# Substitutions in a minibinder against a Helicobacter typhlonius TolC family protein

The target was a TolC family protein from Helicobacter typhlonius, possibly just one domain of it. Its site was a helical surface mixing hydrophobic and polar side chains, and the 69-residue binder lay against it with two helices and a connecting loop.

Target sequence: GGDKPFNTGHRYRGHGARWSLLSPNGRIQKYQASKIASLEAQYALTQAQKDLKTLCEKTYNEVLSYKTQYFSLSSSIELASENLKLRKSAFVQGLSTSTEVSDAQNALSLAIIERQSVAYNYVIALSRLFALSDEIERFYGFFNKVGEME

Starting binder: MKLKELLENSEESKDEYIEENEKLVKLYLENGDLDDPEVKKQEKKTNKYKEKHKEDTEKVFEAFDKLFS

Modelled complex:
Amino acid sequence: GGDKPFNTGHRYRGHGARWSLLSPNGRIQKYQASKIASLEAQYALTQAQKDLKTLCEKTYNEVLSYKTQYFSLSSSIELASENLKLRKSAFVQGLSTSTEVSDAQNALSLAIIERQSVAYNYVIALSRLFALSDEIERFYGFFNKVGEME
Amino acid sequence: MKLKELLENSEESKDEYIEENEKLVKLYLENGDLDDPEVKKQEKKTNKYKEKHKEDTEKVFEAFDKLFS
Repeated sequence: GGDKPFNTGHRYRGHGARWSLLSPNGRIQKYQASKIASLEAQYALTQAQKDLKTLCEKTYNEVLSYKTQYFSLSSSIELASENLKLRKSAFVQGLSTSTEVSDAQNALSLAIIERQSVAYNYVIALSRLFALSDEIERFYGFFNKVGEME
Repeated sequence: MKLKELLENSEESKDEYIEENEKLVKLYLENGDLDDPEVKKQEKKTNKYKEKHKEDTEKVFEAFDKLFS
């Protein structure tokens, strides 16, 4: 992303001056506490933005990973299908058993089930990525509005 | 067709394929003759459901590819 973390605003370090502690009725202490709370809110905003960006990047990588897994599992299904074909041929020749044919049929079924699980996860991850994109836009809009009020 | 419906169709056709696969496995184990008409009939049915499920799943990915692009 092009946006570095917002300048978090350094907590001001006084030179050891006790001006705020010597205030006659605590007005300087209340002002400084209000300013500290404002800086803490700004820091929390910056951290939330960073966290959302990180989560979006993580989710995008998950989408890419599931897409890659889908194509890899398609290759596994092809191999399981070829193995089933070989087991049926061997059975006709008396070189394998009905249990071996049954096992090969189930292996093909399991590969199909695994691919469906990946397809489901891909859909979920992509849907989450779109939702995160909407949330990021709303998040920036809300905090930009708050910043304008100040 | 909404993506949620496509997902549900894909999940339903997976379950249907699994059910037919279980019938086929039983026939393989109970009938040692792969040329038996009953075995061949079930093989054809199970493969038909396999292809239906493949089509349902491809529709899911096609719908998402349109959204992603």

All structures and binding effects here came from prediction, not from laboratory measurement. Each design was made from, and compared with, the best one so far, called the template. Substitutions were always in the binder.

## Helix 1 and the target's Val101 to Ile113 stretch

The first design changed Tyr28 to Leu, and predicted affinity decreased. The tyrosine, late in helix 1, had rested against the target's Val101, Ser102 and Gln105. With leucine there was no reliable binding pose, perhaps because a shorter, branched side chain could not cover that patch.

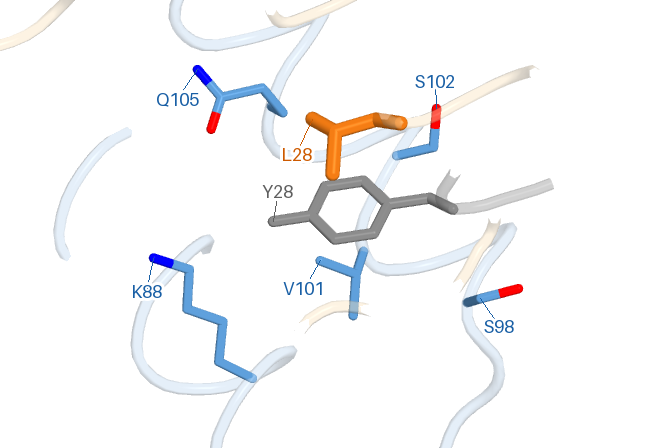
Tyr28 to Leu, with the old side chain gray, the new one orange, and target residues including Val101, Ser102 and Gln105 blue. Each close-up shows one of several predicted models, with close polar atoms joined by dashes; some don't hold up in repeat predictions, and the text doesn't count them.

Ile18 to Lys underperformed in silico. This mid-helix isoleucine had made a hydrophobic contact with the target's Ile113. The lysine design could not be placed with confidence, plausibly because a charged, flexible side chain is a poor partner for isoleucine.

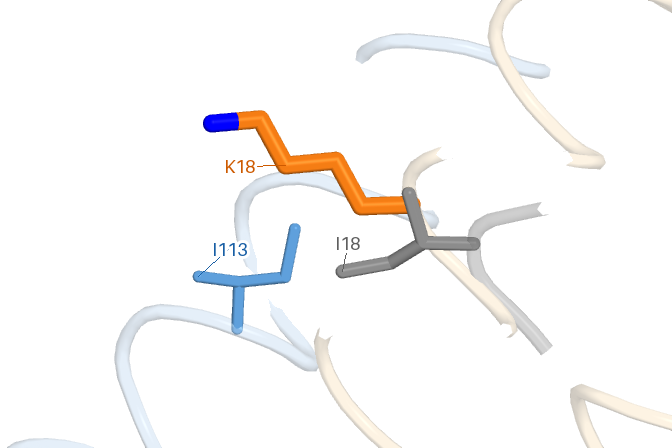
Ile18 to Lys beside the target's Ile113.

The next design combined Tyr28 to Phe with His53 to Ala in helix 2, and predicted affinity fell. Phenylalanine kept the ring but lacked the hydroxyl, while alanine removed the imidazole that had touched the target's Gln116. The pose was uncertain, and neither substitution could be blamed individually.

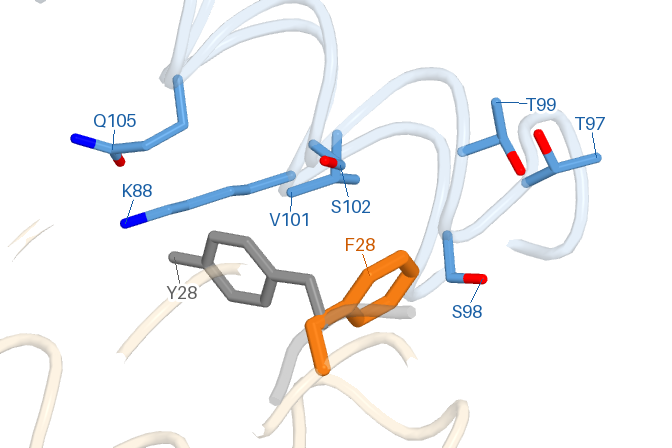
Tyr28 to Phe, overlaid on the template's pose, near the target's Lys88, Val101, Ser102 and Gln105.

With Asn21 to Ser, predicted affinity decreased. The asparagine had hydrogen-bonded to the target's Gln105 and Asn106. No dependable pose emerged for serine, which is probably too short to replace an amide that both donates and accepts hydrogen bonds.

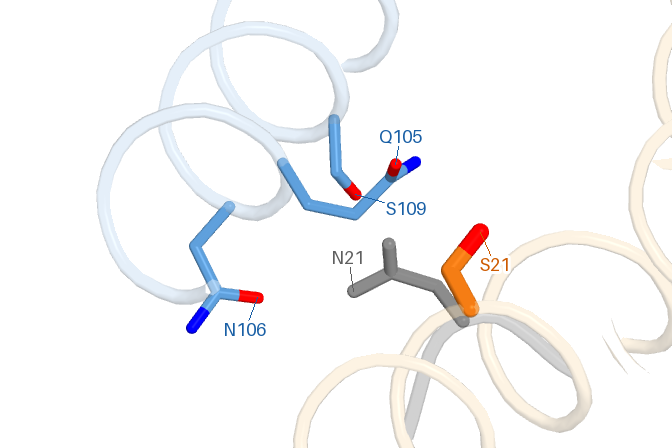
Asn21 to Ser, overlaid on the template's pose, with the target's Gln105, Asn106 and Ser109.

## Helix 2 at the target's Tyr70

Glu58 to Asp outperformed the template in silico by a wide margin. Glutamate had only grazed the target's Tyr70, whereas aspartate formed a hydrogen bond with it. The same charge on a shorter, less flexible side chain probably put the carboxylate at a better distance. Although the binder's Tyr28 lost contact with the target's Ser102, this design became the template.

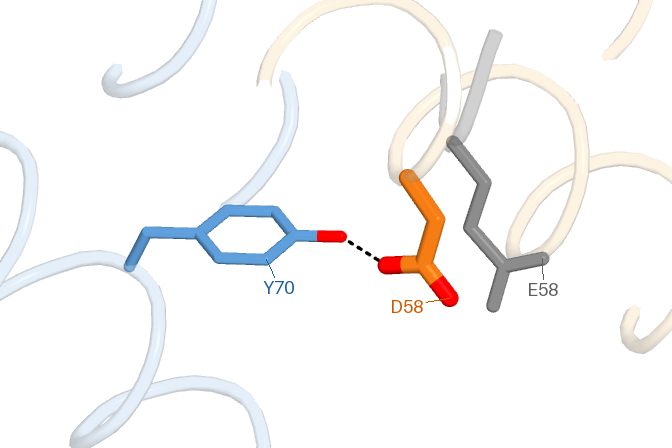
Glu58 to Asp beside the target's Tyr70.

## Along the face of helix 1

Leu7 to Trp together with Lys14 to Val sharply decreased predicted affinity. Leu7 had nestled against the target's Tyr120 and Val123, and Lys14 had lain along the target's Gln116. The new design had no trustworthy pose. Tryptophan may have been too bulky, or valine too short and unfavorable in a helix, but their effects could not be separated.

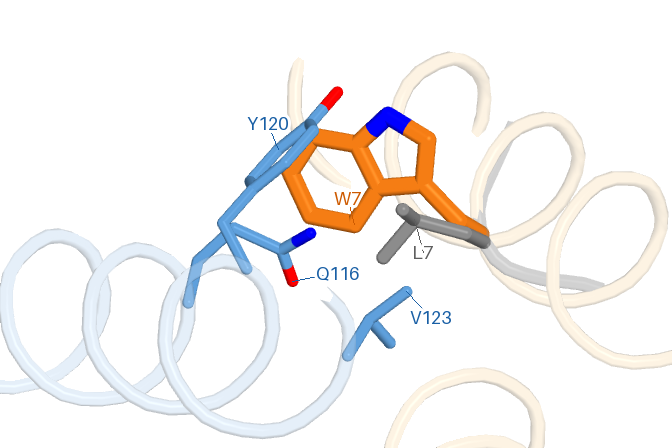
Leu7 to Trp, overlaid on the template's pose, with the target's Gln116, Tyr120 and Val123.

Leu24 to Trp underperformed heavily in silico. Leucine had sat against the target's Gln105, and tryptophan left the binding mode unresolved. A large, rigid indole may simply not have fitted there.

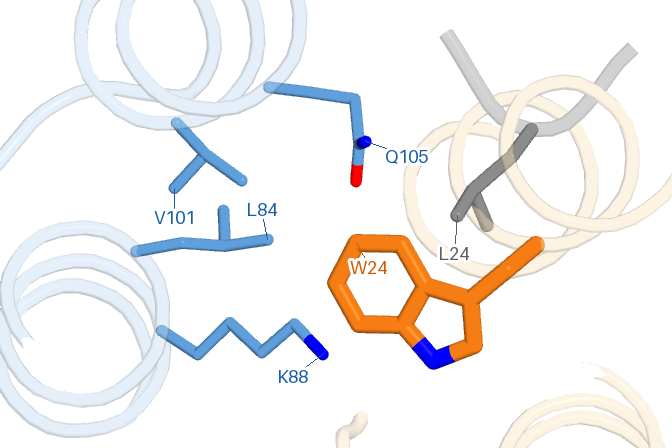
Leu24 to Trp among the target's Leu84, Lys88, Val101 and Gln105.

## The surface from the target's Ile112 to Val123

Changing Lys54 to Gln in helix 2 increased predicted affinity. Lysine had only brushed the target's Tyr70 and Arg115, while glutamine settled against the target's Ile112. Removing a positive charge near an arginine may have relieved repulsion.

Other contacts shifted too. The binder's Leu7 gained a backbone hydrogen bond with the target's Tyr120, and Lys14 reached the target's Ile113. The binder's His53 and Thr57 lost their hydrogen bonds to the target's Gln116, though His53 now packed against it, and Thr57 left the target's Tyr70. Gln54 joined Asp58 in the template.

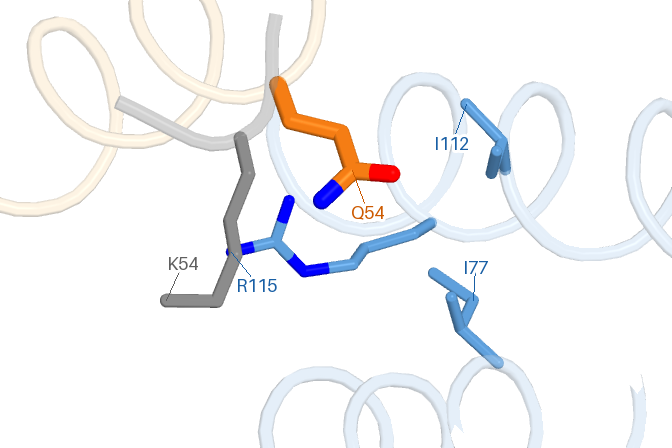
Lys54 to Gln with the target's Ile77, Ile112 and Arg115.

Leu7 to Met left predicted affinity essentially unchanged. Methionine kept the backbone hydrogen bond and packing with the target's Tyr120 and also reached the target's Val123. Either medium-sized hydrophobic side chain seemed adequate, and the template kept leucine.

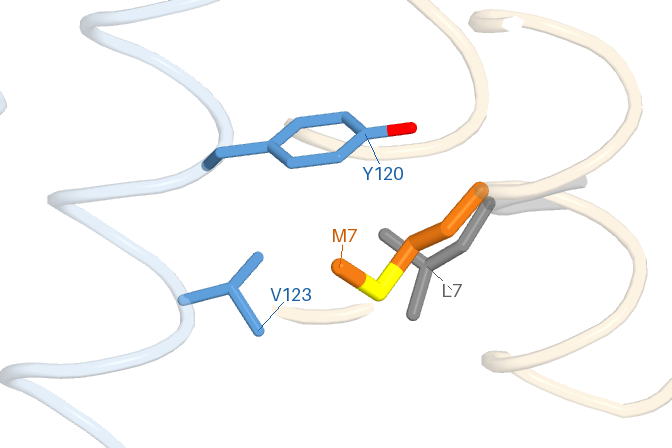
Leu7 to Met beside the target's Tyr120 and Val123.

## The loop and the end of helix 1

For Leu34 to Arg, predicted affinity dropped steeply. This loop leucine had leaned on the target's Lys88 and Phe91. Arginine gave no convincing pose, likely because it traded hydrophobic packing for a positive charge next to a lysine.

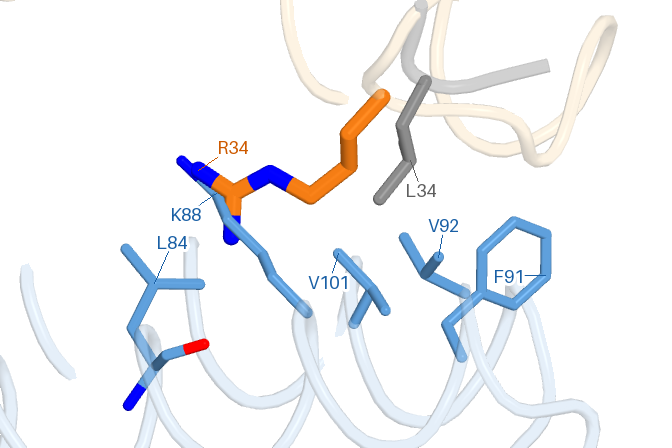
Leu34 to Arg, overlaid on the template's pose, with target residues including Lys88, Phe91 and Val92.

Tyr28 to Leu, now made in the Gln54 and Asp58 template, underperformed by a large margin in silico. Here tyrosine had hydrogen-bonded to the target's Lys88 and packed against Val101 and Gln105. Leucine merely skimmed the target's Ser98, Val101 and Ser102, suggesting that it lacked the necessary reach and polar tip. The binder's Leu34 picked up the target's Val101, while Lys14 lost the target's Ile113.

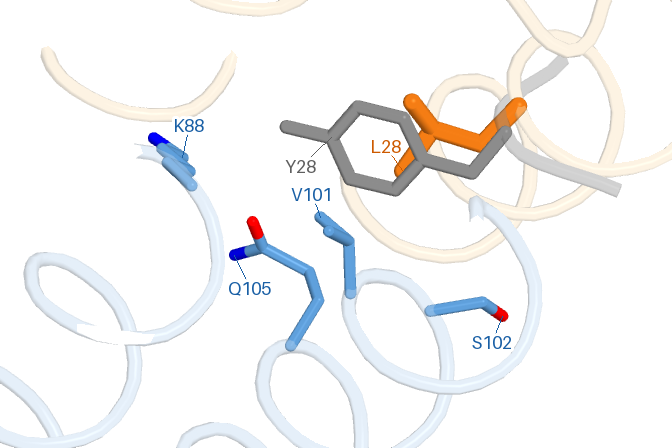
Tyr28 to Leu with the target's Lys88, Val101, Ser102 and Gln105.

## The C-terminal part of helix 2

Phe61 to Tyr decreased predicted affinity. Phenylalanine had sat among the target's Lys67, Tyr70, Phe71 and Tyr122. Tyrosine kept the aromatic neighbors but lost Lys67, so the added hydroxyl may have been awkward to accommodate in this largely aromatic pocket.

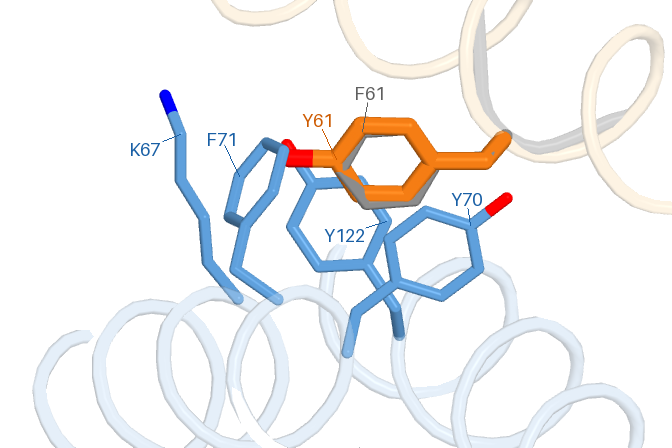
Phe61 to Tyr among the target's Lys67, Tyr70, Phe71 and Tyr122.

A design pairing Phe64 to Ala with Asp65 to Thr outperformed the template in silico. Phe64 had covered the target's Val123 and Leu126, whereas alanine touched the target's Tyr122. Threonine kept aspartate's hydrogen bond to that tyrosine but gave up its salt bridge with the target's Lys67.

Elsewhere, the binder's Leu3 and Leu7 moved onto the target's Val123, and Thr57 met the target's Arg115. Leu7 lost its backbone hydrogen bond, and the binder's Leu67 and Phe68 lost the target's Phe130 and Tyr60, respectively. Removing the ring may have let helix 1 settle closer, but neither substitution was tested alone. Both were carried forward.

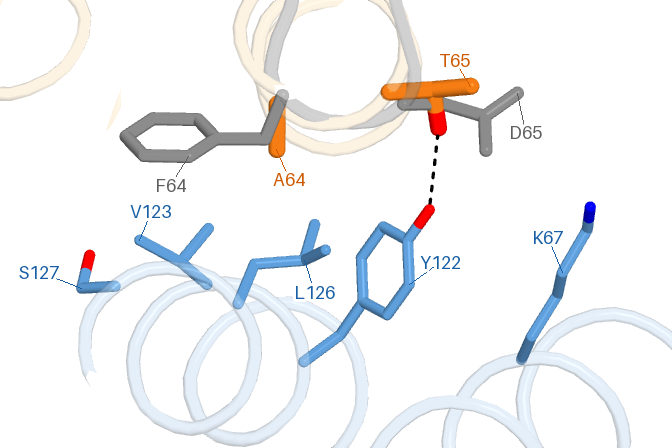
Phe64 to Ala and Asp65 to Thr with the target's Lys67, Tyr122, Val123 and Leu126.

## Contacts around the target's Val123, Gln116, Ser102 and Ile112

Leu3 to Val plus His53 to Ile performed about like the template in silico. Valine preserved the contact with the target's Val123, and isoleucine touched the target's Ile112 as well as Gln116. The binder's Ser10 and Asn21 gained hydrogen bonds to the target's Gln116 and Ser109, respectively, and Lys14 packed on that glutamine. The contacts did not explain why no benefit followed, and neither substitution was kept.

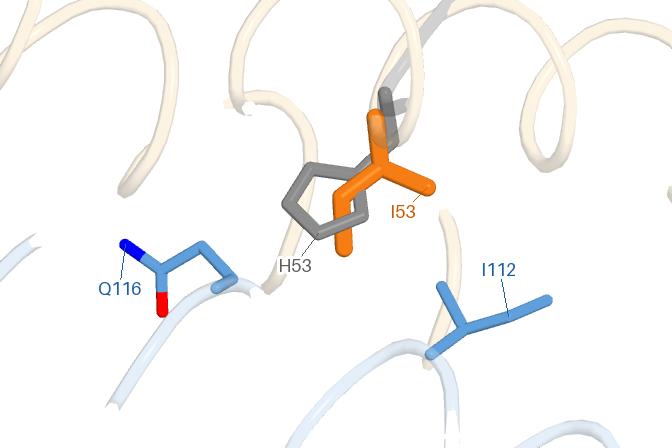
His53 to Ile beside the target's Ile112 and Gln116.

Predicted affinity held steady with Leu29 to Glu. Glutamate retained leucine's packing on the target's Ser102 and added a hydrogen bond, which perhaps only repaid the cost of displacing water. The template kept Leu29.

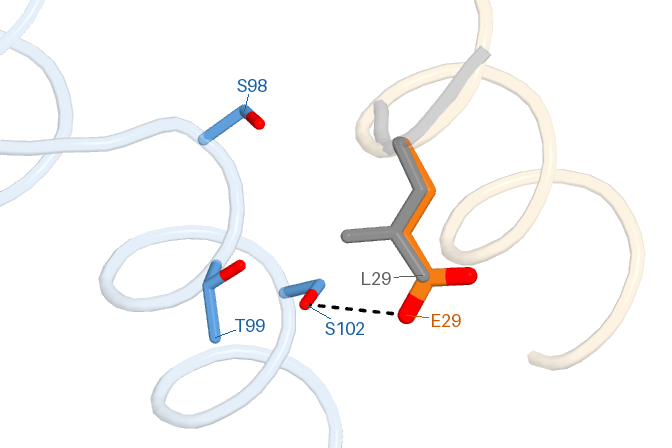
Leu29 to Glu near the target's Ser98, Thr99 and Ser102.

Lys50 to Ala made little difference to predicted affinity. The helix 2 lysine had lain against the target's Ile112, which alanine hardly reached. That contact apparently contributed little, and the template stayed as it was.

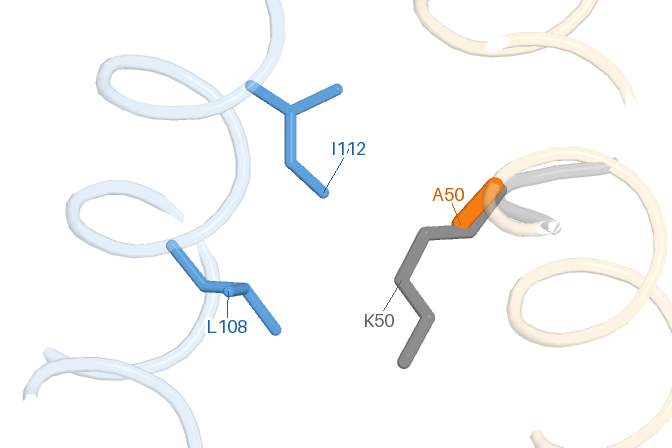
Lys50 to Ala with the target's Leu108 and Ile112.

## What the predictions favored at this site

The best design carried Lys54 to Gln, Glu58 to Asp, Phe64 to Ala and Asp65 to Thr. It far outperformed the starting binder in silico, and its interface was predicted with confidence.

Final binder: MKLKELLENSEESKDEYIEENEKLVKLYLENGDLDDPEVKKQEKKTNKYKEKHQEDTDKVFEAATKLFS

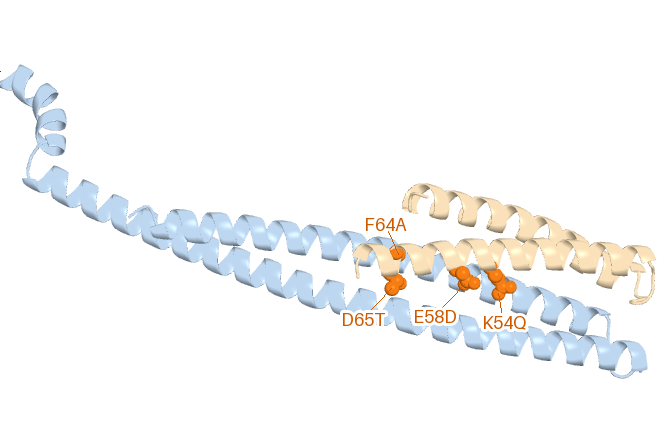
The final complex, with the target pale blue, the binder pale orange, and side chains that differ from the start as orange spheres.

On helix 1 and the loop, the predictions favored the original chemistry: hydrophobic Ile18 against the target's Ile113, the Asn21 amide at its Gln105 and Asn106, medium-sized Leu24 on its Gln105, Tyr28 over its Val101, and Leu34 against its Lys88 and Phe91.

On helix 2, they favored a short acid at position 58, which in the final model hydrogen-bonded to the target's Tyr70 and formed a salt bridge with its Arg115. They also preferred neutral Gln54 near that arginine, Phe61 in the aromatic pocket, and Ala64 with Thr65, as a pair, at the target's Tyr122. Binder positions 29 and 50 tolerated the changes tried, as did position 7 with methionine and positions 3 and 53 when changed together.

The substitutions to avoid, by these predictions, were those that put positive charge at binder position 18 or 34, shortened Asn21, replaced Tyr28 with leucine, placed tryptophan at position 24, or added a hydroxyl to Phe61.